Student: The target is large ribosomal subunit protein bL9 from Pseudomonadota.

Target sequence: MQVILLERIGRLGQMGDLVNVKDGFARNYLLPQGKALRATEANRKRFESERAQLEARDLELKSEAEGVAGKLDGESFVVIRQAGDNGQLYGSVSTRDIAAAVTEGGFSVERRQVLLDRPIKALGLHEVRISLHGEVEPVVVVNVARSAEEATRQARGEDVTKTLTEEEEDAEEARIAAEKLFEEGPTPEEGEVEEDGEAAAETDAGEDAAS

Starting minibinder sequence: SAEERLRRRIRRVRSPRAIDRLADEVEEHRSEAVGREIARAFERLAEEAEDVDEANERFEEFVTLLDAVYGDEESDLLDELVELYQARVRELRQ

Computed backbone of the complex, before any changes:
Amino acid sequence: MQVILLERIGRLGQMGDLVNVKDGFARNYLLPQGKALRATEANRKRFESERAQLEARDLELKSEAEGVAGKLDGESFVVIRQAGDNGQLYGSVSTRDIAAAVTEGGFSVERRQVLLDRPIKALGLHEVRISLHGEVEPVVVVNVARSAEEATRQARGEDVTKTLTEEEEDAEEARIAAEKLFEEGPTPEEGEVEEDGEAAAETDAGEDAAS
Amino acid sequence: SAEERLRRRIRRVRSPRAIDRLADEVEEHRSEAVGREIARAFERLAEEAEDVDEANERFEEFVTLLDAVYGDEESDLLDELVELYQARVRELRQ
């Protein structure tokens, strides 16, 4: 079926484009939703007579979205969630949760406008696109943290998922350094790991959430 | 193989935009098996849609991809997506 697009439809085409589509797509989506007209002579003439108004309306919507995008782009929104020591969330952060956080922050956003490939399942800063218009997609930062204090730390660039093993190794190294100042007496840390020549967690002092 | 890796990536798709990012690879490795995997991905995402507006957005993203890549060559896939979409919209309207 040949149709005239009344708006931009993804990769299919732009407003006014004459495109050939499957009948089922046209009859069940494009035509009922008012996104296209059948490419009849009458409809081509009707579209031409309405083109300026349709283009002006789309330009107005795009301009309005660009104004909001200018304020929204790069903004940070905090989402508080429970997580394990490795930084893995016990649940997830969905498009609904992000839309709620952005809306609470003063930007009216519906969850369908939140472009998220899969629910967020880890702590940290996550870049998420918001579709305000077909050509206007600002990027926001979703700061997923266990508390408001942790969110503040993450916003400053701190890694809140540093493993307990790394902290244990740092503490162990400090204890061993202190013990070397005494003449005798083995330390209670002698049975602990990661003493083989440095403060690493046996290991390894990665910034991983693993313990 | 590259096709098998593509099918695995399609199985993991959890949003309509994630399938769009695979469009070039889908076109490069066109096959019946890849097309069926896309239809299964749409079925999963359509079941996750909570209202008709979400179902519409998800349907549009997948069907425009299939139309761009498979066009007139894979009409059965597009018809399958239409059937899945219609079934989900009926469920959401109940």

Tutor: All structures and effects on binding here are computed, so treat them as plausible guesses rather than measurements.

Student: Does Y85Q, in the binder's fifth helix, hurt binding?

Tutor: Yes, it is predicted to hurt, so the starting design remains the current lead. Glutamine can still form hydrogen bonds but lacks tyrosine's broad aromatic face. Neither design is placed reliably on the target, so I cannot point to a lost contact.

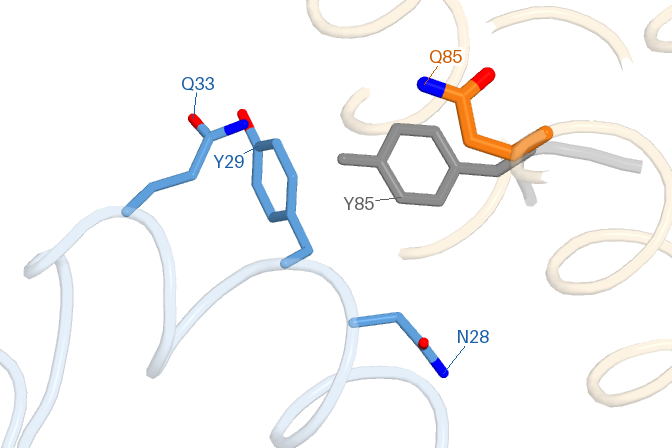
Binder mutation Y85Q near target N28, Y29 and Q33, with the old side chain gray, the new one orange and target residues blue. Only one of the repeated predictions is pictured each time, with dashes for its possible hydrogen bonds; the discussion ignores those that don't recur across predictions.

Student: Tell me whether E50N with E54K leaves binding better or worse than the current lead.

Tutor: Worse, by prediction. The binder loses acids in a loop and in helix 4, and gains a positive charge. That could be unfavorable near basic target residues, but the binding geometry is uncertain and the two mutations cannot be judged separately.

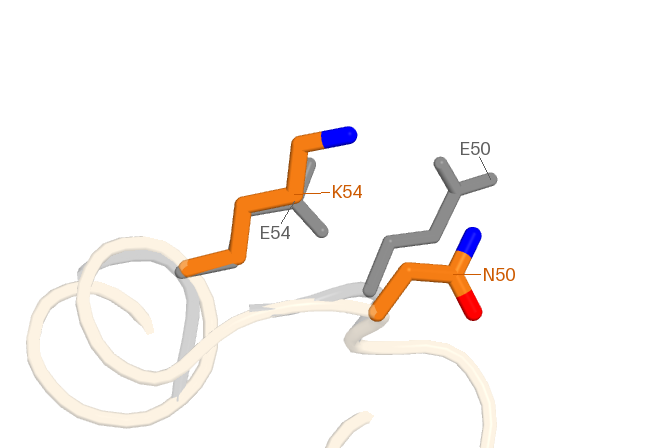
Binder mutations E50N and E54K, with the old binder overlaid on the new pose.

Student: Is the effect of E54R with F59L on affinity positive, negative, or null?

Tutor: Negative, as modelled. Within helix 4, one mutation reverses a charge and the other trades an aromatic ring for a smaller aliphatic group. Either might be costly, and there are no dependable contacts to tell us which.

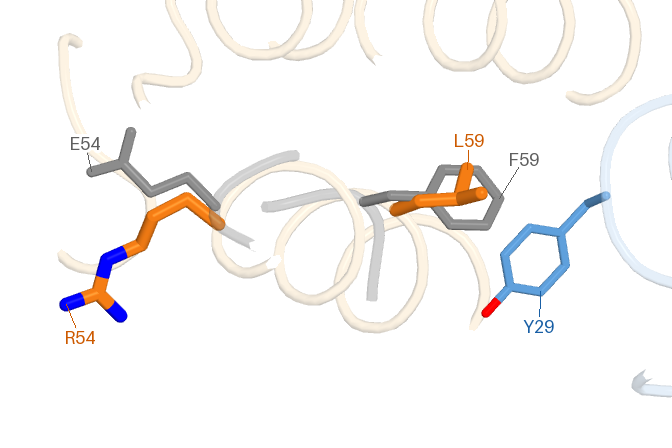
Binder mutations F59L and E54R with target Y29, the old binder overlaid on the new pose.

Student: Does N56F hurt binding?

Tutor: Yes, predicted binding weakens. A small polar amide in helix 4 becomes a bulky hydrophobic ring. Such a ring generally needs a fitting surface to bury against, though this candidate's placement is too uncertain to show whether that is the problem.

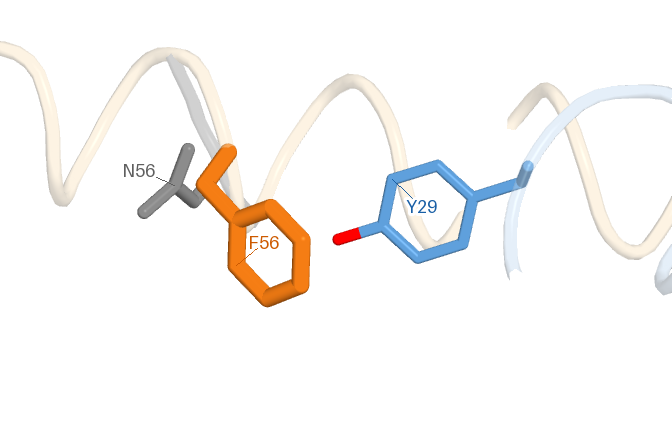
Binder mutation N56F with target Y29, the old binder overlaid on the new pose.

Student: Is a candidate with R12D and T64E better or worse than the current lead?

Tutor: It is expected to bind worse. R12D reverses a charge in helix 1, while T64E puts a longer, charged side chain in helix 4. The structures do not settle the cause, but simply making the binder more acidic does not appear sufficient.

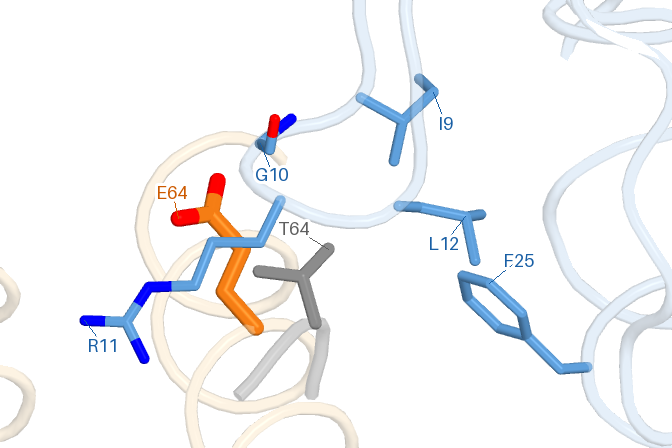
Binder mutation T64E near target I9, R11, L12 and F25.

Student: Is the effect of R14K with A68E positive, negative, or null?

Tutor: Negative for predicted affinity. The binder's loop position 14 stays positive, whereas position 68 in helix 4 exchanges a methyl group for an acidic side chain. The latter is the larger chemical change, but without a trustworthy pose or separate variants, neither takes the blame.

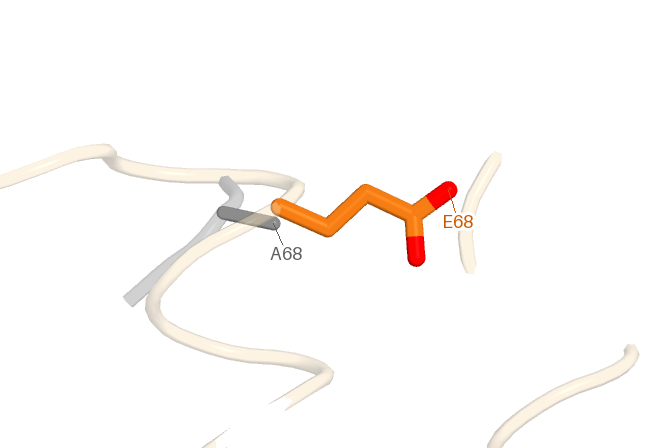
Binder mutation A68E, with the old binder overlaid on the new pose.

Student: Does E57N hurt binding?

Tutor: Yes, according to the prediction. This helix 4 side chain becomes shorter and loses its negative charge. Weaker attraction to a basic part of the target is a possible reason, inferred from chemistry alone.

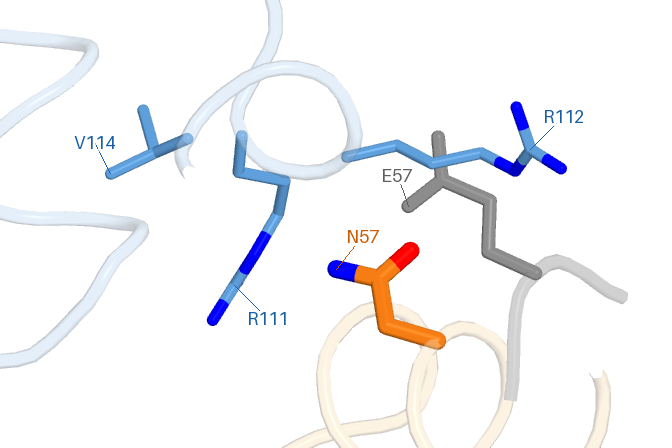
Binder mutation E57N near target R111, R112 and V114.

Student: Tell me whether F59W leaves binding better or worse.

Tutor: Worse, as computed. Tryptophan keeps this helix 4 position aromatic but enlarges it. Since the candidate containing leucine here also falls behind, phenylalanine may be a good size, although that candidate has a second mutation and neither has a clear binding geometry.

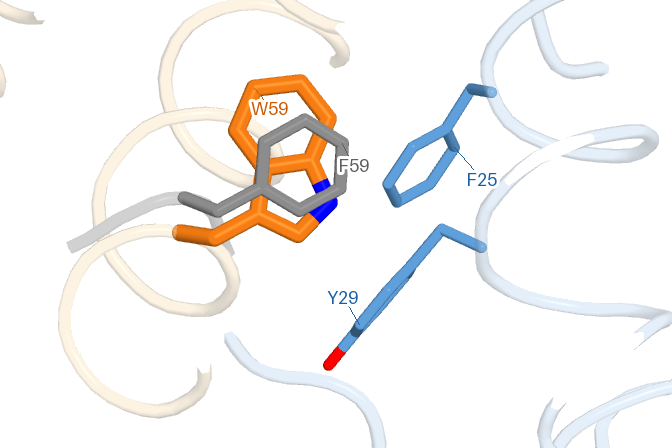
Binder mutation F59W with target F25 and Y29, the old binder overlaid on the new pose.

Student: Is the effect of A68G on affinity positive, negative, or null?

Tutor: Roughly null in the prediction, so the starting design stays the current lead. Glycine removes a methyl group from helix 4 and tends to loosen helices. The result suggests that alanine's methyl contributes little in this design.

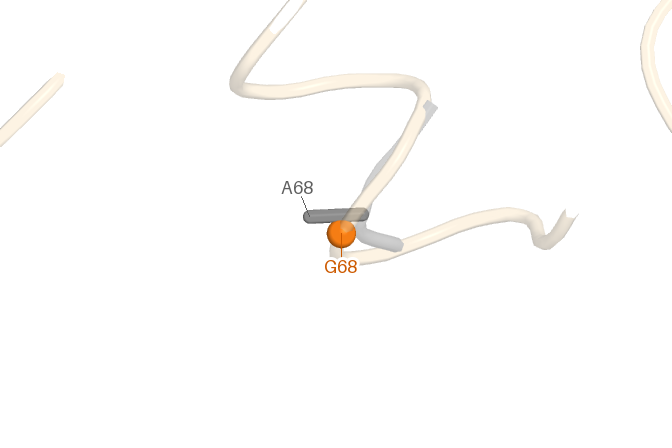
Binder mutation A68G, with the old binder overlaid on the new pose.

Student: Does E54Y hurt binding?

Tutor: Yes, it is modelled to hurt. This time the binder's E54 changes alone, to a neutral aromatic residue. All three candidates that remove this acid fare worse, which suggests that its charge is useful, even though their poses identify no reliable partner.

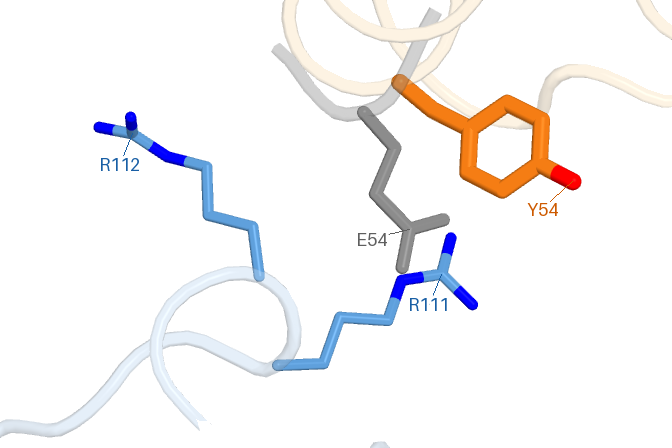
Binder mutation E54Y near target R111 and R112.

Student: Does S15I leave binding better or worse than the current lead?

Tutor: Worse, by prediction. A small hydroxyl-bearing residue in a binder loop becomes branched and hydrophobic. That might remove a hydrogen bond or crowd the loop, but the docking is too uncertain to say.

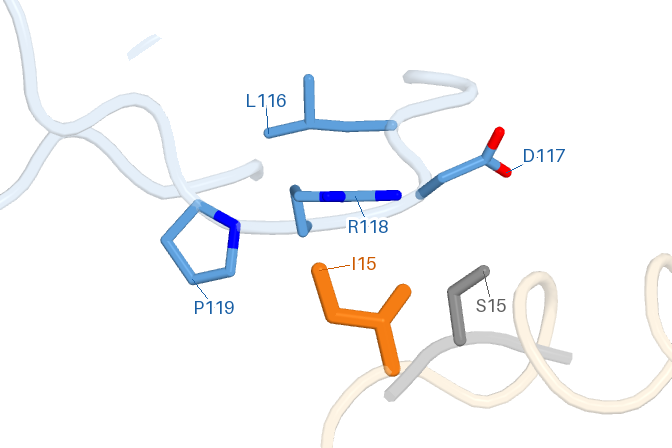
Binder mutation S15I near target L116, D117, R118 and P119.

Student: Is the effect of R17Y on affinity positive, negative, or null?

Tutor: Strongly positive in the prediction, and this candidate becomes the current lead. The binder now adopts a credible pose, with Y17 in helix 2 resting against target L115. An aromatic ring plausibly covers that hydrophobic loop residue better than a flexible, charged arginine does, helping to anchor the binder.

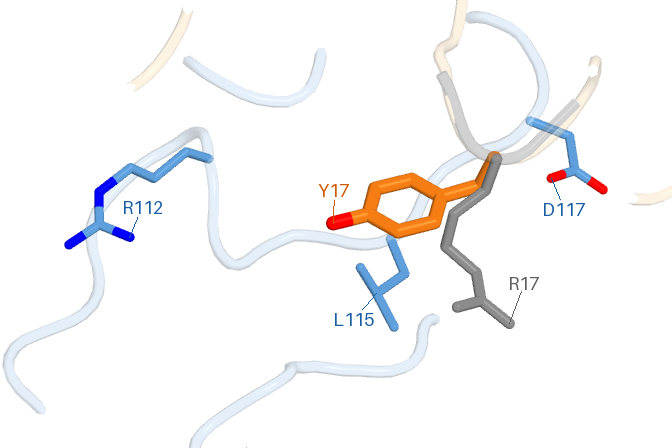
Binder mutation R17Y with target R112, L115 and D117, the old binder overlaid on the new pose.

Student: Does adding R14E and D67Q hurt binding?

Tutor: No, predicted binding improves greatly, and both join R17Y in the current lead. In the binder's loop, R14 only grazes target D117, whereas E14 lies against target R118, where a negative charge should be welcome.

In helix 4, D67 makes only glancing contact with target L12, N20, V21 and K22. Q67 hydrogen-bonds to the backbone of N20 and K22 and sits against V21 and F25. Glutamine reaches farther than aspartate and can donate hydrogen bonds as well as accept them, which may explain the fit. Elsewhere, binder S15 gains a hydrogen bond to the backbone of target D117, and binder R21 settles against that same residue. The gain belongs to the pair, since neither mutation appears alone.

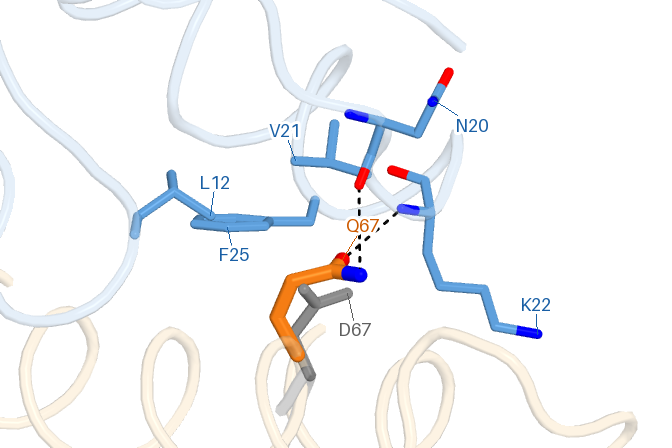
Binder mutation D67Q near target L12, N20, V21, K22 and F25.

Student: Tell me whether N56V leaves binding better or worse than this current lead.

Tutor: Far worse, as modelled, so N56 stays. Both asparagine and valine touch target Y29, but binder E60, a helical turn away, loses its salt bridge to target K35. Together with N56F, this suggests that a hydrophobic replacement does not preserve the local arrangement that the small amide supports.

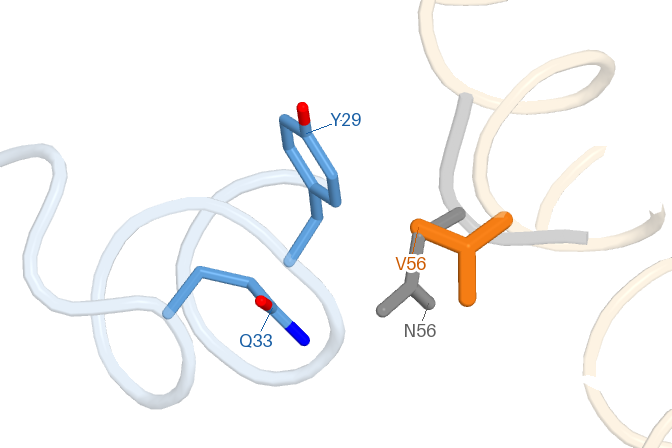
Binder mutation N56V near target Y29 and Q33.

Student: Is the effect of Y85I positive, negative, or null?

Tutor: Strongly negative for computed affinity, so Y85 stays. The tyrosine leans on target Y29, while isoleucine makes no lasting target contact. Binder N56 also loses contact with Y29. Binder E60 leaves target I9 and gains a salt bridge to target R112, but comes close to the like-charged target E7. The tyrosine's reach may hold this whole region in place, which would also fit the Y85Q result.

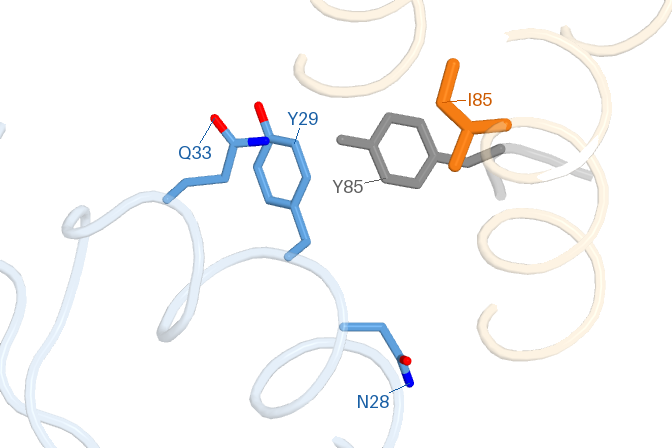
Binder mutation Y85I near target N28, Y29 and Q33.

Student: Does N56L with G71D hurt binding?

Tutor: Yes, it is predicted to hurt greatly, and neither is kept. L56 still meets target Y29, while loop residue D71 loses the faint contact glycine has with target K22. Binder E60 also separates from target I9, and binder Y85 from target Y29. Again a hydrophobic residue at 56 accompanies disruption nearby, though G71D may contribute.

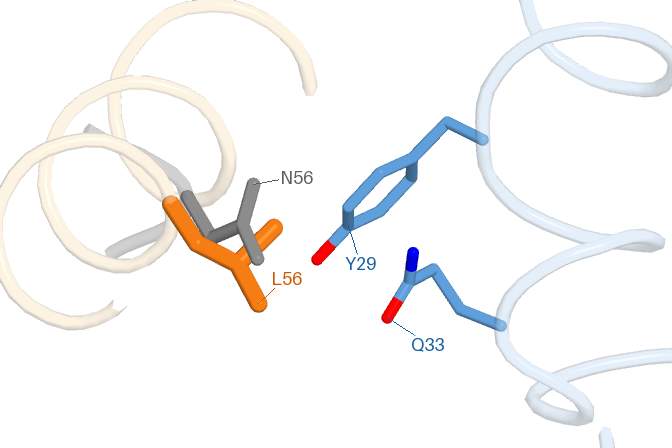
Binder mutation N56L near target Y29 and Q33.

Student: Does A68V leave binding better or worse than the current lead?

Tutor: Better, by prediction, and it is carried forward. Alanine has no persistent target contact, but valine reaches target R11, and binder T64 now nestles against target R11 and L12. A little more hydrophobic bulk probably helps helix 4 meet this loop, since arginine offers a nonpolar stem as well as a charged tip.

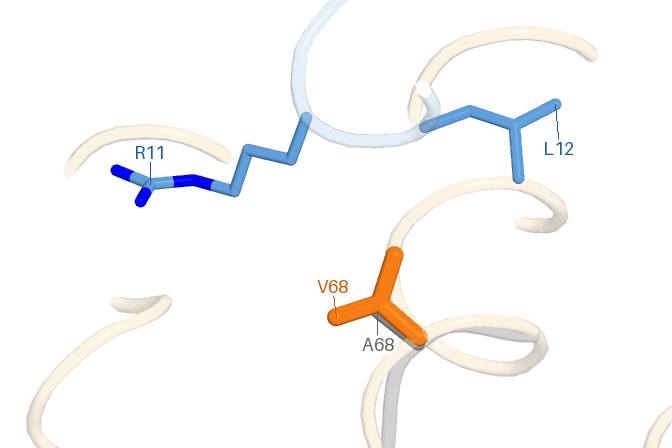
Binder mutation A68V near target R11 and L12.

Student: Which design is best overall?

Tutor: The one carrying R14E, R17Y, D67Q and A68V. It is predicted to bind far better than the start, with a confidently modelled interface.

Its sequence is: SAEERLRRRIRRVESPYAIDRLADEVEEHRSEAVGREIARAFERLAEEAEDVDEANERFEEFVTLLQVVYGDEESDLLDELVELYQARVRELRQ

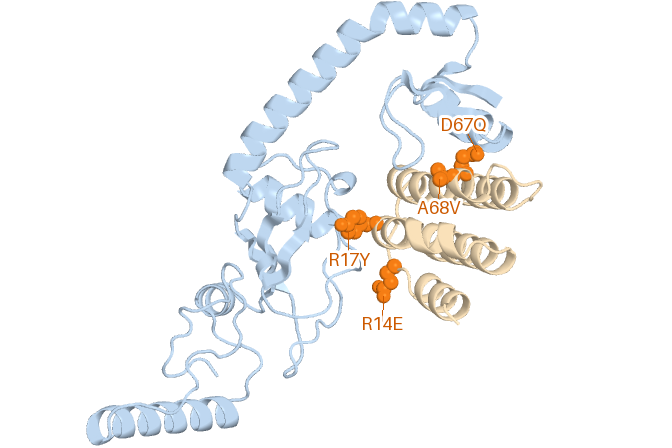
The whole final complex, with the target pale blue, the binder pale orange and the side chains that differ from the start as orange spheres.

Student: What does this target want from a binder?

Tutor: Along the target loop from L115 to K121, the predictions favor a tyrosine at binder position 17 to cover L115, a serine at 15 to hydrogen-bond to the backbone, and complementary charges. Binder E14 pairs with target K121, and binder R21 with target D117.

Around target F25 and Y29, they favor packing from binder F59, V63 and Y85, supported by the polar N56 and by E60, which hydrogen-bonds to target Y29 and pairs with target K35. A glutamine at binder position 67 reaches the backbone of target K22. Target R11 takes compact side chains at binder positions 64 and 68, plus salt bridges from binder D20 and D24.

They also favor acids at binder positions 50, 51, 54 and 57, facing target R96 and R111. In hindsight, that may explain the poor showing of candidates that remove acids there.

The changes to avoid, on these predictions, are neutralizing or reversing that acidic patch, putting hydrophobic residues at binder positions 15 or 56, resizing F59, and giving up the aromatic ring at 85.